# Mutating an antibody Fv against a diguanylate cyclase

The target is a diguanylate cyclase from Gammaproteobacteria: MHIDHINISAPKAVLAIEKDFFCKVFQLAIGYRPNFSRNGYWLYATQTDSKDKNALVHLTESDEHSASPVKHYLDHVAFQLTGLARLLAKLDELGISYRTDSLPDIVMTQVFFTSPAGIGLEANFLNEIISP

The starting Fv, with its heavy chain (HC) and light chain (LC) each numbered sequentially: VH: QVQLVQSGAEVKKPGASVKVSCKGSGYTVSFNTSHWVRQAPGQRLEWIGEINFLYGTTKYNQKFKGRVTLTVDISASTAYMELSSLRSEDTAVYYCARGSITQYVTKFDIWGQGTLVTVSS VL: DVVMTQSPLSLPVTPGEPASISCRSSQSLLDKDGENQLNWYLQKPGQSPQLLIYGASNRASGVPDRFSGSGSGTDFTLKISRVEAEDVGVYYCMQALQLPFTFGQGTKVEIK

All structures and outcomes here are computed predictions, and none has been confirmed by experiment.

1. HC Asn32 to Met with LC Glu35 to Gln ranks far lower than the starting design, which stays the baseline. HC Asn32 hydrogen bonds to the backbone of target Leu94 and Gly95, while LC Glu35 only grazes target Arg99. Methionine cannot reproduce the amide's bonds, making it the likelier culprit, though the mutant cannot be placed reliably on the target.

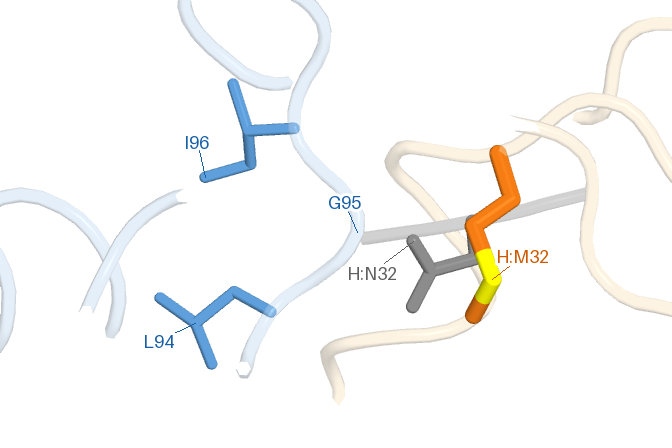
HC Asn32 to Met near target Leu94, Gly95 and Ile96, with the old side chain gray, the new one orange and target residues blue. Only one of the repeated predictions is pictured each time, with dashes for its possible hydrogen bonds; the discussion ignores those that don't recur across predictions.

2. HC Gly99 to Thr and HC Thr102 to Asn are predicted to be severely damaging together. In the baseline's CDR-H3, Gly99 brushes target Gly95, and Thr102 rests against target Thr114. Added bulk may crowd the loop, and asparagine lacks threonine's methyl group for packing, but there is no dependable complex to check either idea against.

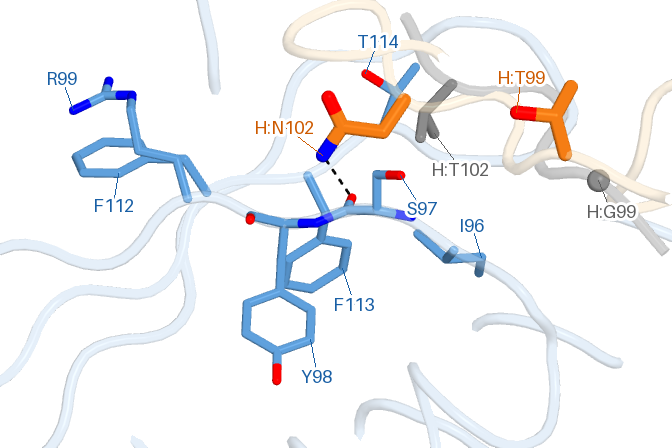
HC Gly99 to Thr and HC Thr102 to Asn, with target Ile96 through Arg99 and Phe112 through Thr114.

3. Combining HC Phe31 to Leu, HC Tyr55 to Met and HC Ile101 to Tyr ranks much lower. HC Phe31 normally nestles among target Ile17, Asp20, Phe21, Lys24, Leu94 and Pro116, a largely helical pocket that leucine may underfill. HC Tyr55 lies against target Val14 and Ala67, and HC Ile101 skims target Pro116. The mutant's placement is uncertain, and any of the mutations could contribute.

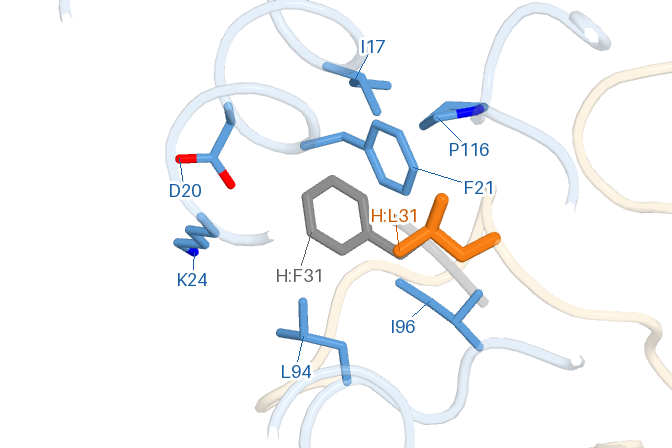
HC Phe31 to Leu among target Ile17, Phe21, Leu94 and Pro116.

4. HC Phe31 to Trp plus HC Tyr104 to Val also ranks far lower, with no trustworthy binding geometry. Tryptophan may be too large for the pocket around target Phe21. Valine, meanwhile, probably cannot cover target strand residues Phe112 and Phe113 as the tyrosine ring does.

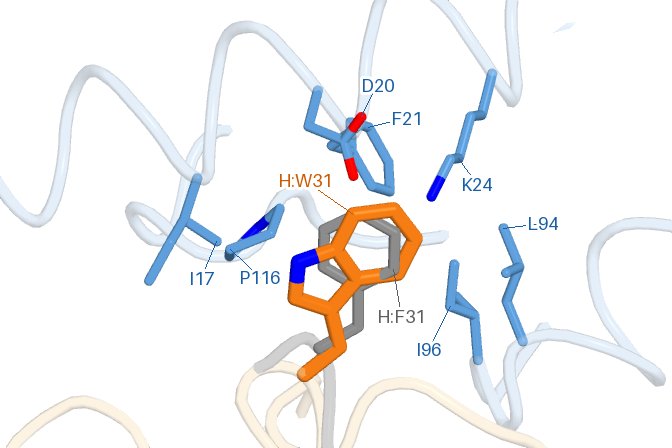
HC Phe31 to Trp beside target Ile17, Asp20, Phe21 and Lys24.

5. The mutant with HC Tyr55 to His and HC Ser100 to Asp ranks far below the baseline. HC Ser100 sits against target Ser97 and hydrogen bonds to its backbone, a close fit that may not accept a negative charge. Histidine also offers target Val14 and Ala67 a more polar partner. The new contacts remain unresolved.

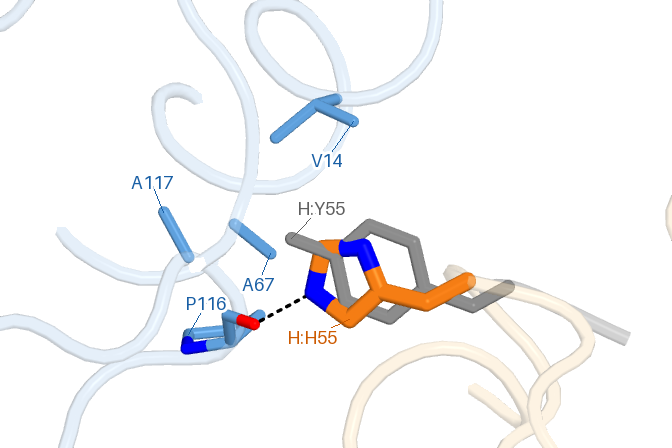
HC Tyr55 to His near target Val14, Ala67, Pro116 and Ala117.

6. Pairing HC Arg98 to Leu with HC Tyr104 to Phe is predicted to be highly damaging. The arginine hydrogen bonds to the backbone of target helix residues Asp92 and Glu93, which leucine's side chain cannot do. Phenylalanine keeps the ring but drops the hydroxyl. Either loss could matter, and no clear binding mode emerges.

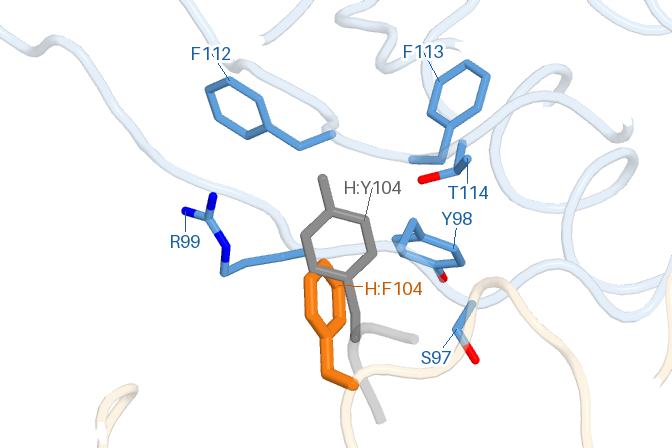
HC Tyr104 to Phe beside target Arg99, Phe112 and Phe113.

7. HC Tyr55 to Leu with LC Asp33 to Tyr ranks higher and becomes the baseline. HC Leu55 keeps the contacts with target Val14 and Ala67, so an aliphatic side chain seems sufficient for this nonpolar patch. Where LC Asp33 hardly reached target Lys71, the tyrosine lies against target Arg99, and aromatic rings are good partners for arginine. Elsewhere, HC Ile101 settles onto target Pro116, while HC Arg98 loses its bond to target Asp92 and HC Thr102 its packing against target Thr114. The new ring contact may explain the gain, but neither mutation is tested alone.

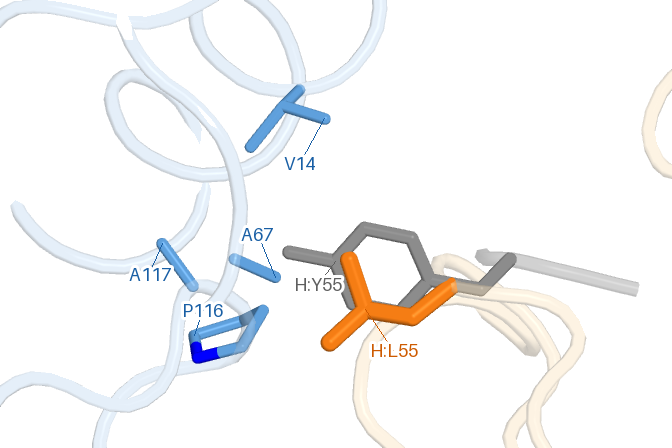
HC Tyr55 to Leu next to target Val14 and Ala67.

8. Together, HC Asn32 to Tyr, HC Ser100 to Asp and HC Tyr104 to Pro rank far lower than the new baseline. The replaced side chains supply hydrogen bonds to the backbone of target Leu94, Gly95 and Ser97, plus ring contacts with target Arg99, Phe112 and Phe113. Proline may also distort CDR-H3, although the modelled complex is too uncertain to show this.

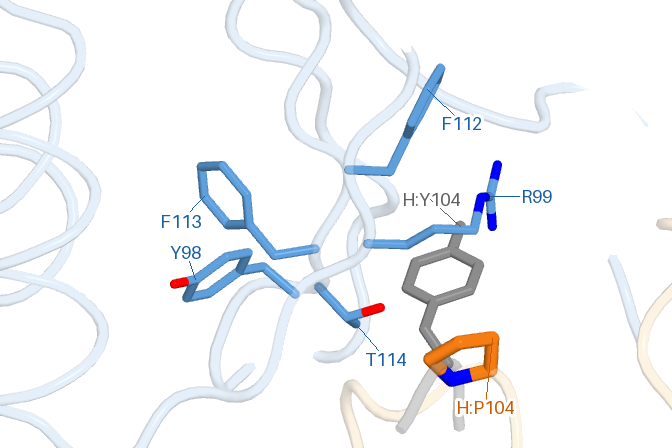
HC Tyr104 to Pro with target Tyr98, Arg99, Phe112 and Phe113.

9. HC Leu54 to Gly and HC Val105 to Thr rank lower as a pair and are dropped. The CDR-H2 leucine fits against target Val14, Ile17 and Pro116, whereas glycine makes only faint contact with the first two. HC position 105 trades packing against target Ser97 for a hydrogen bond to it through the binder's backbone. Lost hydrophobic contact is a plausible cause.

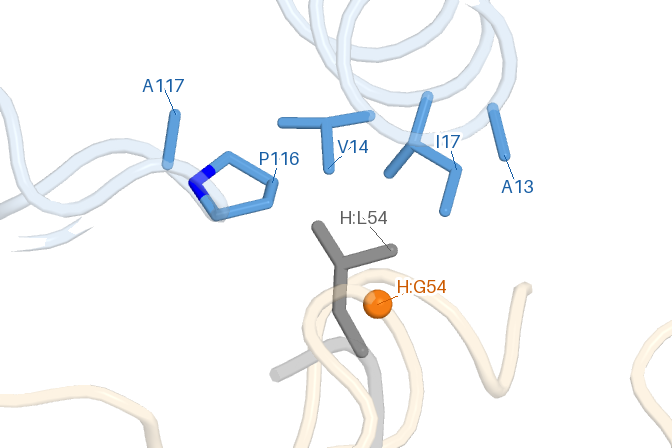
HC Leu54 to Gly near target Val14, Ile17 and Pro116.

10. A mutant carrying HC Phe31 to Met, HC Asn32 to Leu and LC Tyr33 back to Asp ranks much lower and finds no convincing fit. It gives up the ring in the helical pocket, the amide bonded to target Leu94 and Gly95, and the ring against target Arg99. Hydrophobicity alone may be no substitute for shape and hydrogen bonding in CDR-H1.

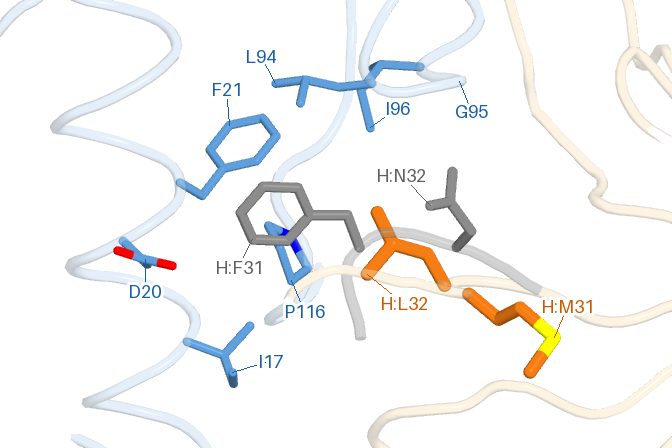
HC Phe31 to Met and HC Asn32 to Leu, overlaid on the earlier design's pose, with target Ile17, Phe21, Leu94 and Gly95.

11. HC Phe31 to Leu with HC Tyr104 to Arg is predicted to be very damaging. Both aromatic anchors disappear, and the new arginine could bring positive charge close to target Arg99. That repulsion is only an inference, since the mutant's position on the target is unclear.

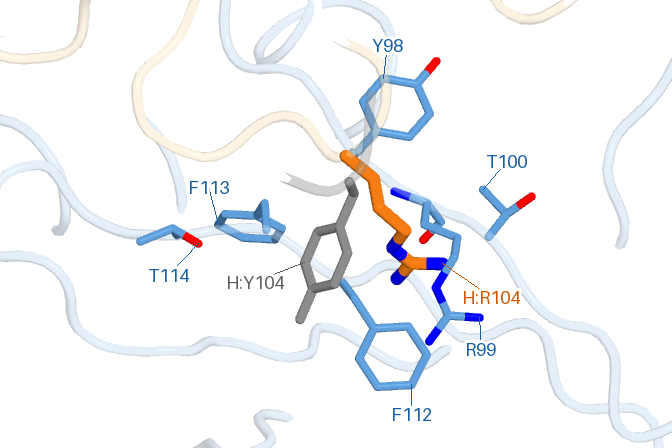
HC Tyr104 to Arg, overlaid on the earlier design's pose, with target Arg99, Phe112 and Phe113.

12. HC Leu54 to Ala plus HC Gln103 to Glu is predicted to be advantageous, and both join the baseline. Alanine lets go of target Val14 but, unlike glycine, stays snug against target Ile17 and Pro116, suggesting that a methyl group is enough. Neither residue at HC position 103 makes a consistent target contact at this stage, so the contacts do not explain the gain.

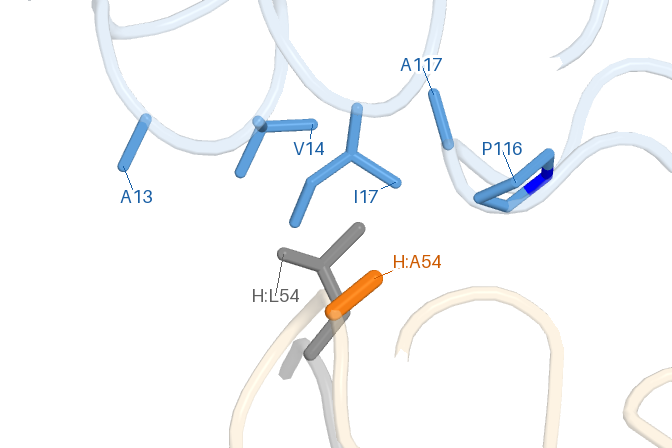
HC Leu54 to Ala beside target Val14, Ile17 and Pro116.

13. With HC Arg98 to Ser and HC Tyr104 to Trp, the design ranks far lower and has no reliable placement. HC Arg98 only skirts target Asp92 through Gly95 in this baseline, though it may help shape CDR-H3. Tryptophan could also be too bulky for the tyrosine's site against target Arg99, Phe112 and Phe113.

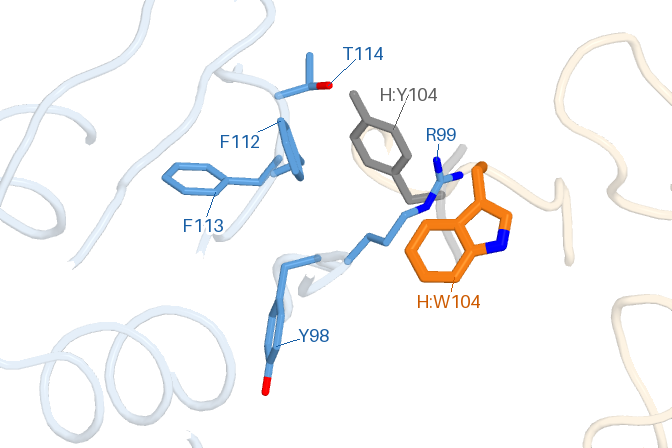
HC Tyr104 to Trp near target Tyr98, Arg99, Phe112 and Phe113.

14. HC Ser34 to Ala, HC Ile101 to Ala and LC Asp31 to Asn together rank higher, and all are kept. HC Ile101 leaned on target Thr114 and Pro116, while alanine just grazes the threonine. The other two positions have no persistent target contact before or after. New packing appears elsewhere: HC Ser100 with target Ile96, HC Tyr104 with target Tyr98, and LC Glu35 with target Arg99. The smaller side chain may let CDR-H3 settle closer, but no single mutation can take the credit.

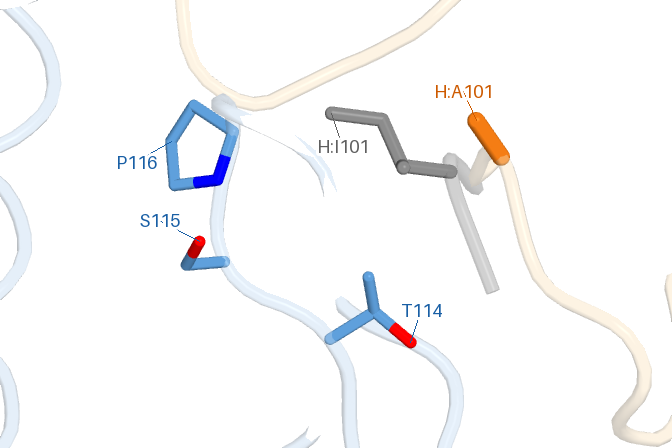
HC Ile101 to Ala next to target Thr114, Ser115 and Pro116.

Mutant 14, which also carries the mutations from mutants 7 and 12, is the best design overall. It ranks far higher than the start, and its interface is predicted with confidence.

Its sequence is: VH: QVQLVQSGAEVKKPGASVKVSCKGSGYTVSFNTAHWVRQAPGQRLEWIGEINFALGTTKYNQKFKGRVTLTVDISASTAYMELSSLRSEDTAVYYCARGSATEYVTKFDIWGQGTLVTVSS VL: DVVMTQSPLSLPVTPGEPASISCRSSQSLLNKYGENQLNWYLQKPGQSPQLLIYGASNRASGVPDRFSGSGSGTDFTLKISRVEAEDVGVYYCMQALQLPFTFGQGTKVEIK

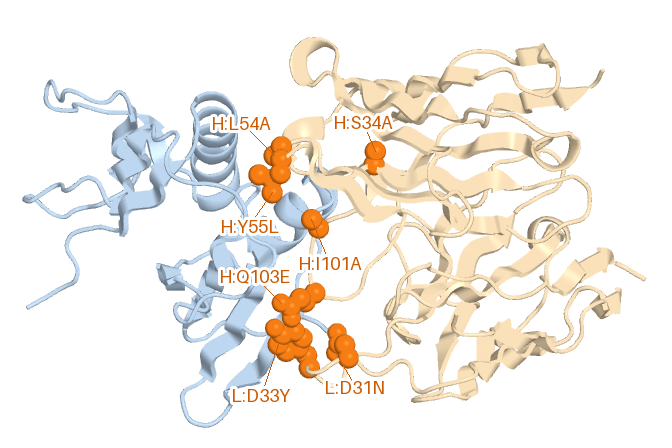
The final complex, with the target pale blue, the binder pale orange and side chains that differ from the start as orange spheres.

For this target, the predictions favor two aromatic anchors: HC Phe31 in the pocket around target Ile17, Phe21 and Leu94, and HC Tyr104 against target Tyr98, Arg99, Phe112 and Phe113. They also favor keeping the polar HC Asn32, Arg98 and Ser100, which hydrogen bond to the target backbone between Glu93 and Ser97.

Around that core, the preferred design puts aliphatic side chains at HC positions 54 and 55, facing target Val14, Ile17, Ala67 and Pro116, and a small one at HC position 101. The target's positive charges are met by LC Tyr33 against Arg99 and by HC Glu103, which forms a salt bridge with Lys71 in the final model.

The predictions argue against resizing the anchors, replacing the side chains that bond to the target backbone, adding bulk at HC Gly99 or trimming HC position 54 to glycine. Each of those changes comes with other mutations, so its individual cost remains an inference.